Interviewer: What is the starting design, and how does it sit on its target, the bacterial lineage-specific thermal regulator protein?

The target sequence is: MAKSPAPALLQGTLDLLILHALQRGSLHGYAIAQTIHLLSDEVLRVEEGSLYPALYRLELDGAIAATWGLSENNRKAKYYELTRHGRRVLAAQHDTWTRLSMAVGRVLANQP

The starting antibody Fv is: VH: EVQLVQSGAEVKKPGSSVKVSCKASGYTFTGYYYHWVRQAPGQGLEWIGEINAKNGRTNYNQKFKDRATLTVDKSTSTAYMELSSLRSEDTAVYYCAREDIEYDKLDGMDIWGQGTLVTVSS VL: DIQMTQSPSSVSASVGDRVTITCKASQGILKNLAWYQQKPGKSPKLLIYAAGNLQSGVPSRFSDSGSGTDFTLTISSLQPEDFATYFCQQTYRNHLTFGGGTKVEIK

The predicted pose of the binder on its target:
Amino acid sequence: MAKSPAPALLQGTLDLLILHALQRGSLHGYAIAQTIHLLSDEVLRVEEGSLYPALYRLELDGAIAATWGLSENNRKAKYYELTRHGRRVLAAQHDTWTRLSMAVGRVLANQP
Amino acid sequence: EVQLVQSGAEVKKPGSSVKVSCKASGYTFTGYYYHWVRQAPGQGLEWIGEINAKNGRTNYNQKFKDRATLTVDKSTSTAYMELSSLRSEDTAVYYCAREDIEYDKLDGMDIWGQGTLVTVSS
Amino acid sequence: DIQMTQSPSSVSASVGDRVTITCKASQGILKNLAWYQQKPGKSPKLLIYAAGNLQSGVPSRFSDSGSGTDFTLTISSLQPEDFATYFCQQTYRNHLTFGGGTKVEIK
């Protein structure tokens, strides 16, 4: 039968994953999506229709900055990196996610 | 009283290293980045790098990446900068400064140390 | 890297004068700009952060304007204690950079 669809990203988690993927240095958009896919053990796939609107919003908010460079295929690509603000947003969103995931886990483990 | 107190002036020979300390008091040390900025005589300000006192991560000006090492000691609330392979061009006053880690607060270096003159001469 | 160009390099002014200092970034930095004051033999002092936010304890005669690439620091009525060198700093990219400084001297 058709393979099981990849789990949808919870609303609001894509920004966290993008910012996390950029911690080691600058990446172009496709590489960000590949990083999320590989780090999630190939469970999460971020499609262009979700990825690039999120990158645009993060850039407008000043959390990431873009420069032009050459990709592995020697083609011009827009590379993204964390700004100073972006590093702080990542830390805050990571802390929030940790608290949220623990809280949800407690609710699911207890009887109503 | 919130303050940063730096170690005293140093005179060094070319090729040697210097380690400058920056002791914090009056506040929670681990809530801040610690920046190092130098100023050569009669010149402007040049950023060397920063260290996050909470997690120890560093970022360096590429110019200094191979020669500068930033560290912190949480137990003594002290930040350190070590600069190796000194040359006469490294003669400057070296400042430490703090910056709040939280993104919804201060975005600037609000407290500075008094500065440490490092003189490199042969 | 983002280059920060300040002008003028120096200005002579009298007590009571309005002083304006400009700072231009080589690329857009939104409002990620800080202003510092440095008196001779002293460490810098933060005046304004995140473009438009006055640091606690800084007199209201200091203000700034700008966004993107062009920024201005204004001292509305110069006081004797304001004779100093002023630096802008971008806080947008991880490699922090300062302007070259503007020395405000007594006329």

Designer: The structures and all effects on binding are a prediction model's presumably reasonable guesses, not measurements. Numbering is sequential along each chain. Binder residues carry a VH or VL label, and unlabelled residues are the target's.

The Fv sits against an arginine-rich helix. VH Glu50 forms salt bridges with Arg84 and Arg87, VH Glu99 with Arg84 and Arg88, and VH Asp107 with Arg88. VH Tyr103 lies along the same helix, while CDR-L3 reaches from Arg84 and Arg87 to the strand residues Ala65 and Glu81. Each mutant is built from and compared with the reference, the best design so far.

Interviewer: What happens with VH I101W/L106Y and VL N94D?

Designer: VH Ile101 and VH Leu106 only graze Arg88, while VL Asn94 hydrogen-bonds to Arg87 and the Leu82 backbone. The mutant ranks far lower. It has no reliable placement on the target, so contacts cannot show which swap is responsible.

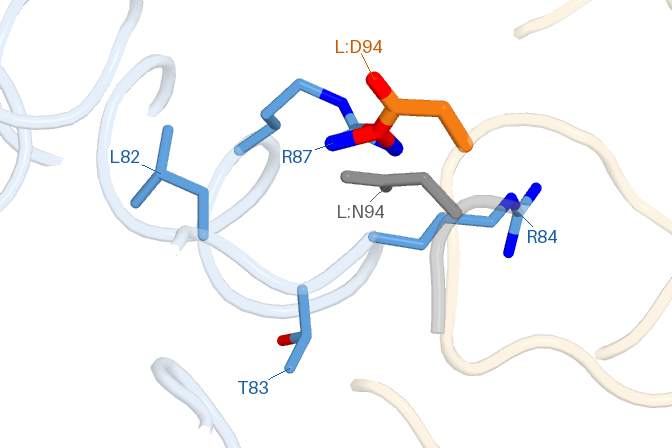
VL N94D near Leu82, Arg84 and Arg87, with the old side chain gray, the new one orange and target residues blue. Throughout, dashed lines are the polar contacts of just the one model drawn; a bond that most other predictions lack is treated as absent in the text.

Interviewer: And VH Y33F/Y103I?

Designer: VH Tyr33 brushes the helix's arginines, and VH Tyr103 rests against His85, Arg88, Val89 and Ala92. The ranking hardly moves, so the reference stays. VH Ile103 keeps those contacts except Ala92, and VH Phe33 remains peripheral. A branched hydrophobic side chain can apparently cover much of this patch.

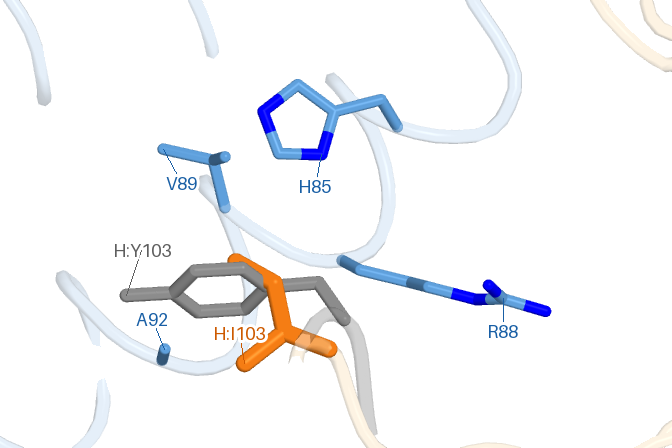
VH Y103I beside His85, Arg88, Val89 and Ala92.

Interviewer: What about VH L106I with VL R93M?

Designer: VH Leu106 skims Arg88. VL Arg93 leans on Ala65 and forms a salt bridge with Glu81. The modelled interaction gets stronger, and this becomes the reference. VL Met93 gives up the salt bridge but lies against Ala65 and Glu81. VH Ile106 has no lasting contact, and VH Ile101 gains a backbone hydrogen bond to Arg88. Flexible, nonpolar methionine may suit the strand surface, or CDR-H3 may settle better; the swaps are not separated.

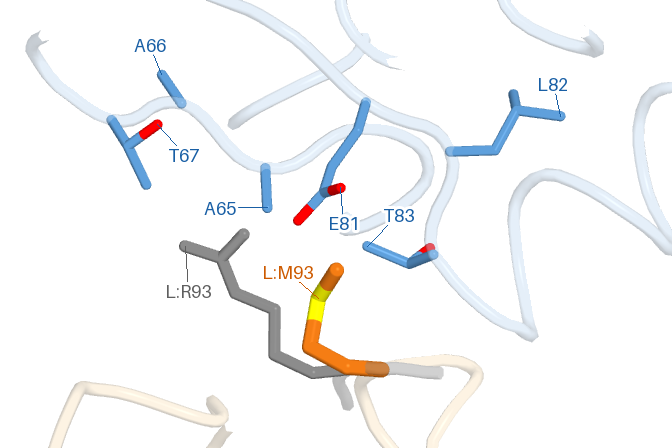
VL R93M beside Ala65, Glu81 and Thr83.

Interviewer: How does VH N59E with VL N94Q compare?

Designer: VH Asn59 just reaches Arg87, which VL Asn94 both touches and hydrogen-bonds. This ranks about level and is not kept. VL Gln94 retains the contact without the hydrogen bond, and VH Glu59 stays marginal. VH Asp107 gains a salt bridge to Arg84 while VH Glu50 loses its bridge to Arg87, so the changes may cancel.

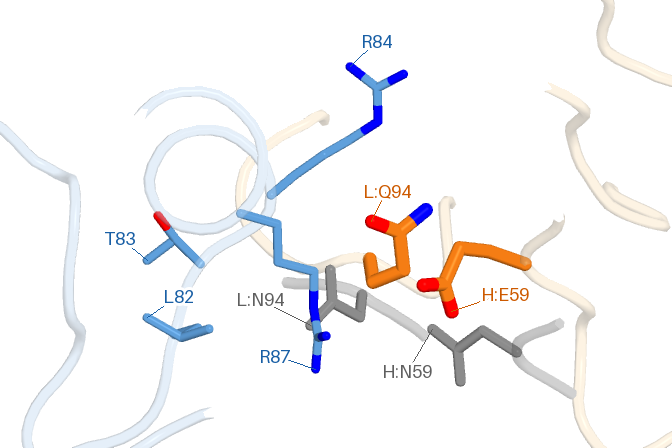
VL N94Q and VH N59E near Arg84 and Arg87.

Interviewer: Suppose the swaps are VH K54Y and VL N94D.

Designer: VH Lys54 makes glancing contact with Asp95, and VL Asn94 hydrogen-bonds to Arg87. Here the modelled interaction gets weaker. VL Asp94 does form a salt bridge with Arg87, while VH Tyr54 finds no regular partner. The new charge pair may not repay the cost of stripping water from aspartate, though the VH swap could also matter.

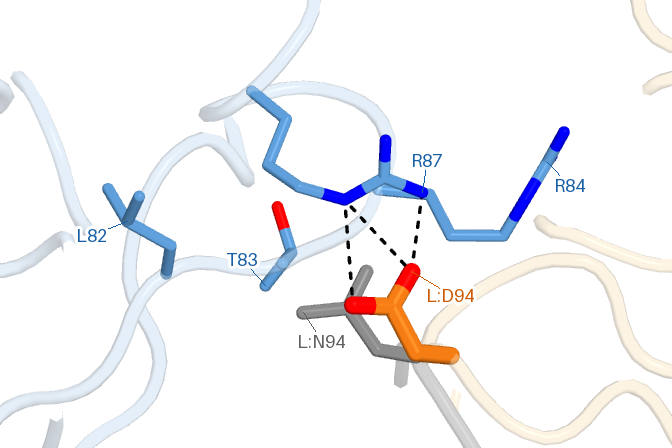
VL N94D with Leu82, Thr83, Arg84 and Arg87.

Interviewer: What does VL Y92F/L96F do?

Designer: VL Tyr92 covers Ala65 and Thr83, and its backbone hydrogen-bonds to that of Arg84. VL Leu96 sits against Arg84. The rank is essentially unchanged, and the reference stands. The phenylalanines preserve those contacts, suggesting that the tyrosine hydroxyl is dispensable and that VL position 96 has room for a ring.

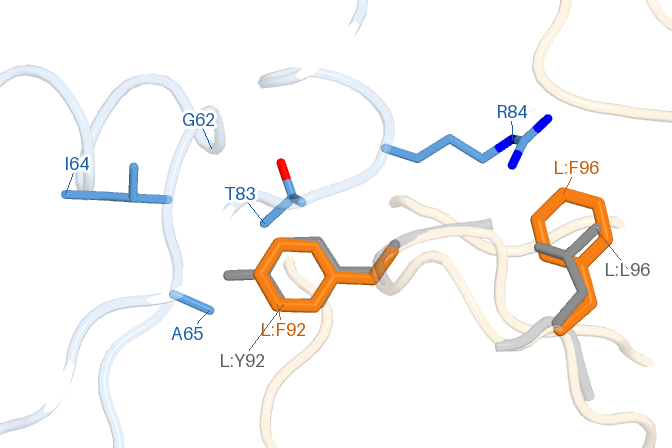
VL Y92F/L96F beside Ala65, Thr83 and Arg84.

Interviewer: And VH E102D with VL M93R/N94D?

Designer: VH Glu102 grazes Arg88, VL Met93 lies on Ala65 and Glu81, and VL Asn94 bonds to Arg87. This mutant ranks lower. VL Arg93 pairs with Glu81 but misses Ala65, and VL Asp94 pairs with Arg87. Added salt bridges again bring no benefit, perhaps because close packing matters more than charge along this part of CDR-L3.

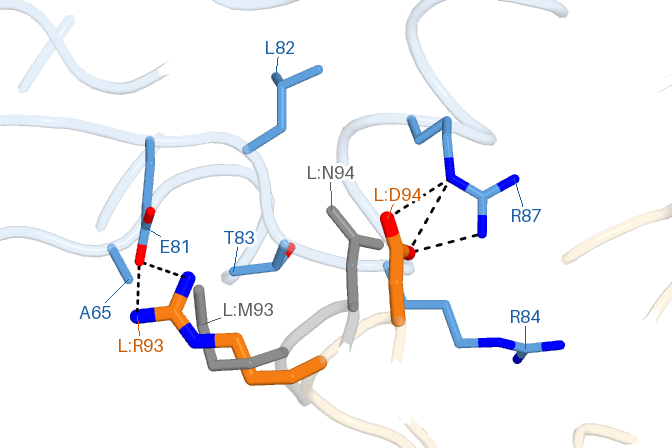
VL M93R/N94D near Ala65, Glu81 and Arg87.

Interviewer: How about VH E99Q/I101Q?

Designer: VH Glu99 bridges to Arg84 and Arg88, and VH Ile101 offers its backbone to Arg88. The modelled interaction holds about steady, and neither swap is kept. VH Gln99 hydrogen-bonds to Arg84, but its salt bridges are gone, as are the backbone bonds from VH positions 100 and 101 to Arg88. The contacts do not explain why this costs so little.

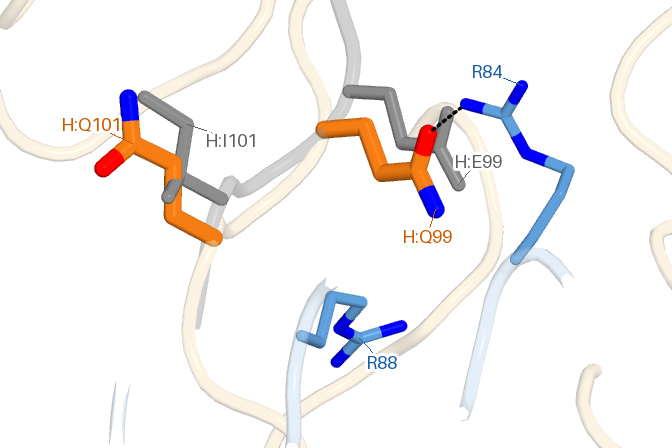
VH E99Q/I101Q beside Arg84 and Arg88.

Interviewer: What comes of VH D107E with VL Y92S?

Designer: VH Asp107 pairs with Arg88, and VL Tyr92 spans Ala65 and Thr83 while bonding to the Arg84 backbone. The modelled interaction gets much weaker. No dependable pose emerges. Serine may leave the ring's space empty, or the longer glutamate may misplace its charge.

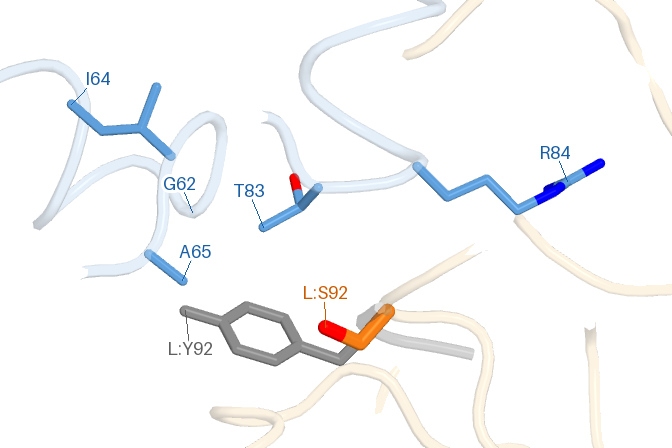
VL Y92S near Ala65, Thr83 and Arg84.

Interviewer: And VL T91R/Y92N/N94T?

Designer: VL Thr91 lightly touches Arg84, VL Tyr92 covers Ala65 and Thr83, and VL Asn94 holds Arg87. This ranks far below the reference. Without a trustworthy pose, the reasons are guesses: the ring is lost again, and the added arginine could be repelled by Arg84.

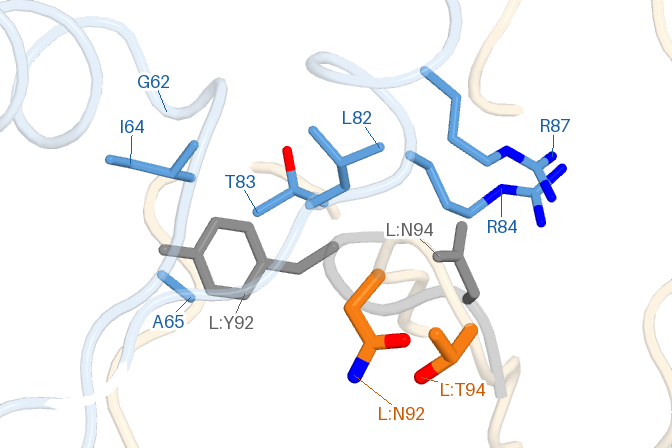
VL Y92N/N94T laid onto the reference's pose, near Ala65, Thr83, Arg84 and Arg87.

Interviewer: Where does VH Y103F with VL L30V land?

Designer: In this reference, VH Tyr103 contacts His85, Arg88 and Ala92, and VL Leu30 skims Gly62. The mutant ranks lower. VH Phe103 keeps His85 and Arg88 but loses Ala92, and VL Val30 falls out of regular contact. Isoleucine at VH position 103 also misses Ala92 without an evident penalty, so that loss alone is a doubtful explanation, and the shorter VL side chain may contribute.

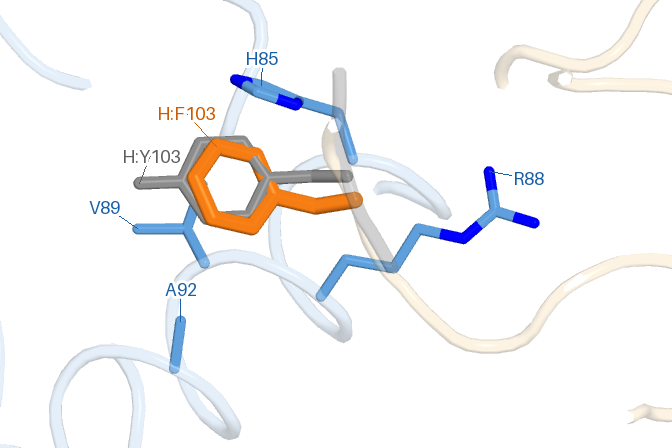
VH Y103F beside His85, Arg88, Val89 and Ala92.

Interviewer: What about VH Y103Q with VL M93N?

Designer: VH Tyr103 rests on the helix at His85, Arg88 and Ala92, and VL Met93 on Ala65 and Glu81. A much weaker modelled interaction results, with no convincing placement. Both swaps trade packing surface for a polar amide, which plausibly loosens both patches at once.

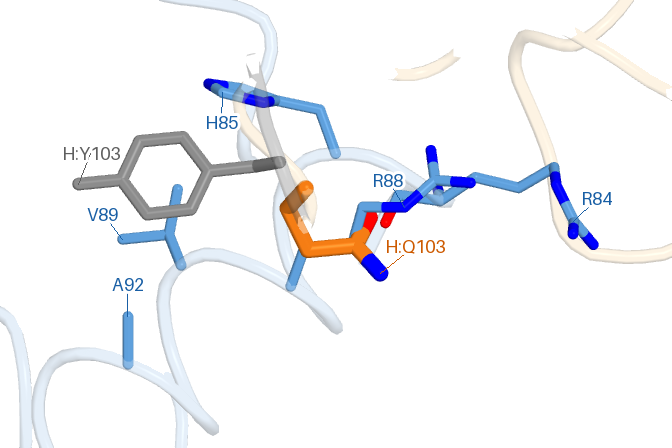
VH Y103Q laid onto the reference's pose, near His85, Arg88, Val89 and Ala92.

Interviewer: And VL M93K/N94W?

Designer: VL Met93 contacts Ala65 and Glu81, and VL Asn94 hydrogen-bonds to Arg87. The pair ranks far lower, and its position on the target is uncertain. Lysine may replace methionine's packing poorly, or tryptophan's fused rings may not fit here.

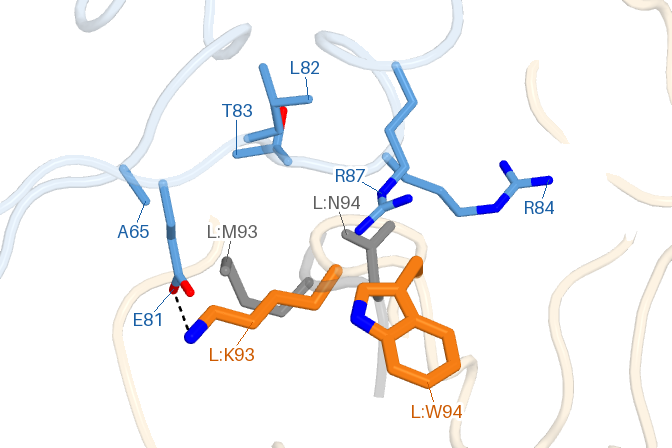
VL M93K/N94W near Ala65, Glu81, Arg84 and Arg87.

Interviewer: How does VL Q55Y/Y92F compare?

Designer: VL Gln55, in CDR-L2, makes no regular contact, while VL Tyr92 covers Ala65 and Thr83 and bonds to the Arg84 backbone. The mutant ranks about the same, so the reference stays. VL Tyr55 likewise finds no lasting partner, and VL Phe92 keeps the tyrosine's contacts, again suggesting that the ring matters more than the hydroxyl. Nearby, VL Asn94 shifts its hydrogen bond from Arg87 to Arg84, and VH Glu50 loses its bridge to Arg87.

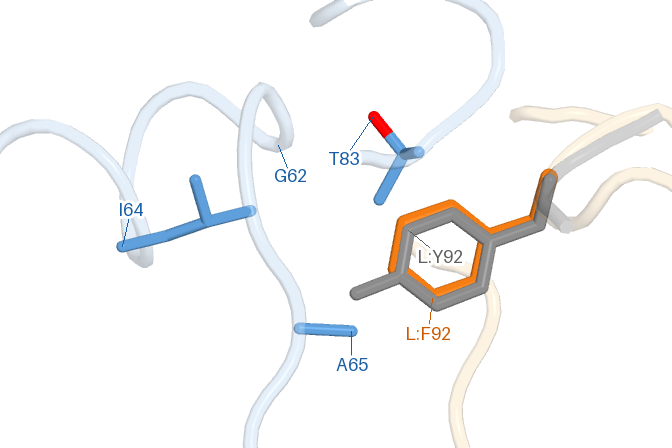
VL Y92F beside Gly62, Ile64, Ala65 and Thr83.

Interviewer: What happens with VH N55D and VL L30R/N94Y?

Designer: VH Asn55 has no consistent contact, VL Leu30 brushes Gly62, and VL Asn94 bonds to Arg87. The modelled interaction gets stronger, making this the reference. VL Arg30 lies against Gly62 and hydrogen-bonds to the backbones of Glu59 and Leu60. VL Tyr94 rests on Arg84 and Arg87 and hydrogen-bonds to Arg84, while VH Asp55 stays out of contact.

Elsewhere, VH Asp107 gains a bridge to Arg84, VH Glu50 loses its bridge to Arg87, and VL Tyr92 leaves Ala65. Arginine suits exposed carbonyls at a helix end, and aromatic rings pack well against arginines, so either VL swap could explain the gain.

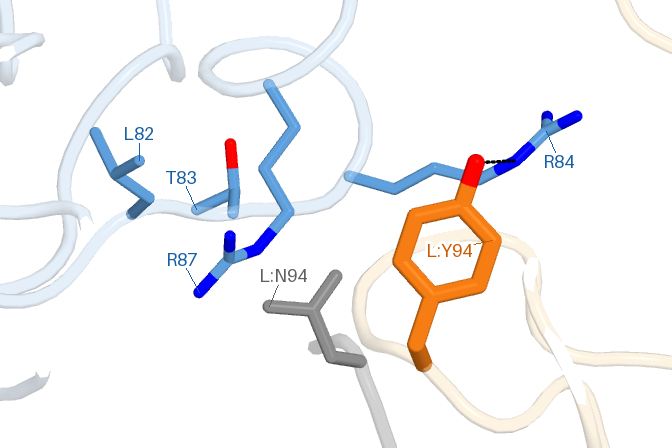
VL N94Y beside Leu82, Thr83, Arg84 and Arg87.

Interviewer: How does VH I101D/E102D fare?

Designer: The backbone of VH Ile101 hydrogen-bonds to Arg88, which VH Glu102 only grazes. The mutant ranks higher and becomes the reference. Both aspartates repeat the old contacts, so these do not explain the gain. Extra negative charge near the arginines may help, or the loop may favor its bound shape. VH E102D also appears in a lower-ranked mutant, and neither swap is isolated.

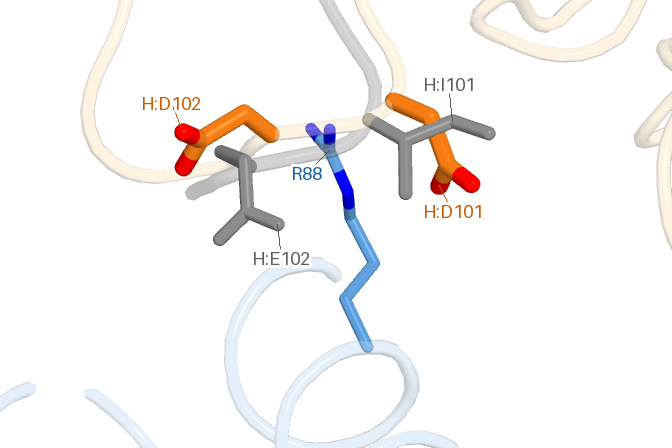
VH I101D/E102D beside Arg88.

Interviewer: Which design is best overall?

Designer: That one, which ranks far higher than the start and has a confidently predicted interface. It carries VH N55D/I101D/E102D/L106I and VL L30R/R93M/N94Y.

Its sequence is: VH: EVQLVQSGAEVKKPGSSVKVSCKASGYTFTGYYYHWVRQAPGQGLEWIGEINAKDGRTNYNQKFKDRATLTVDKSTSTAYMELSSLRSEDTAVYYCAREDDDYDKIDGMDIWGQGTLVTVSS VL: DIQMTQSPSSVSASVGDRVTITCKASQGIRKNLAWYQQKPGKSPKLLIYAAGNLQSGVPSRFSDSGSGTDFTLTISSLQPEDFATYFCQQTYMYHLTFGGGTKVEIK

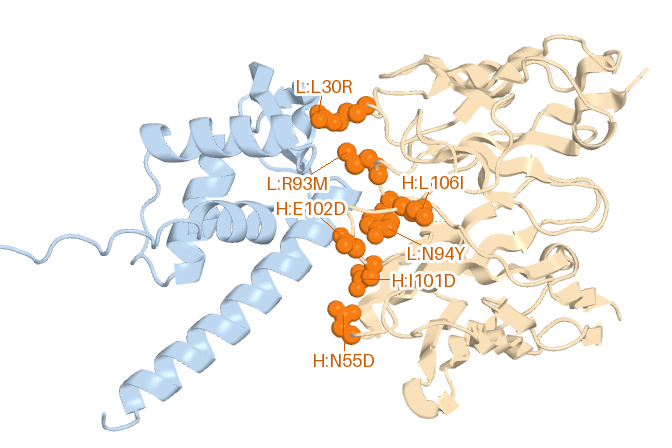
The whole final complex, with the target pale blue, the binder pale orange and side chains that differ from the start as orange spheres.

Interviewer: What does this target want from a binder?

Designer: The predictions favor acidic side chains around Arg84 and Arg88. VH Glu50, VH Glu99 and VH Asp107 supply the salt bridges, although glutamine appears tolerated at VH position 99, and the backbones of VH Asp100 and VH Asp101 also hold Arg88.

Around that center, they favor packing: tyrosine or perhaps isoleucine at VH position 103, an aromatic ring at VL position 92, methionine at VL position 93, and leucine or phenylalanine at VL position 96. VL Tyr94 against the arginines and VL Arg30 reaching the target's backbone are favored in combination.

They argue against small or polar replacements for VL Tyr92, VL Met93 and VH Tyr103, positive charge at VL position 93, and aspartate at VL position 94, though each warning rests on combined swaps. In CDR-L3, a new salt bridge is no assurance of stronger predicted binding.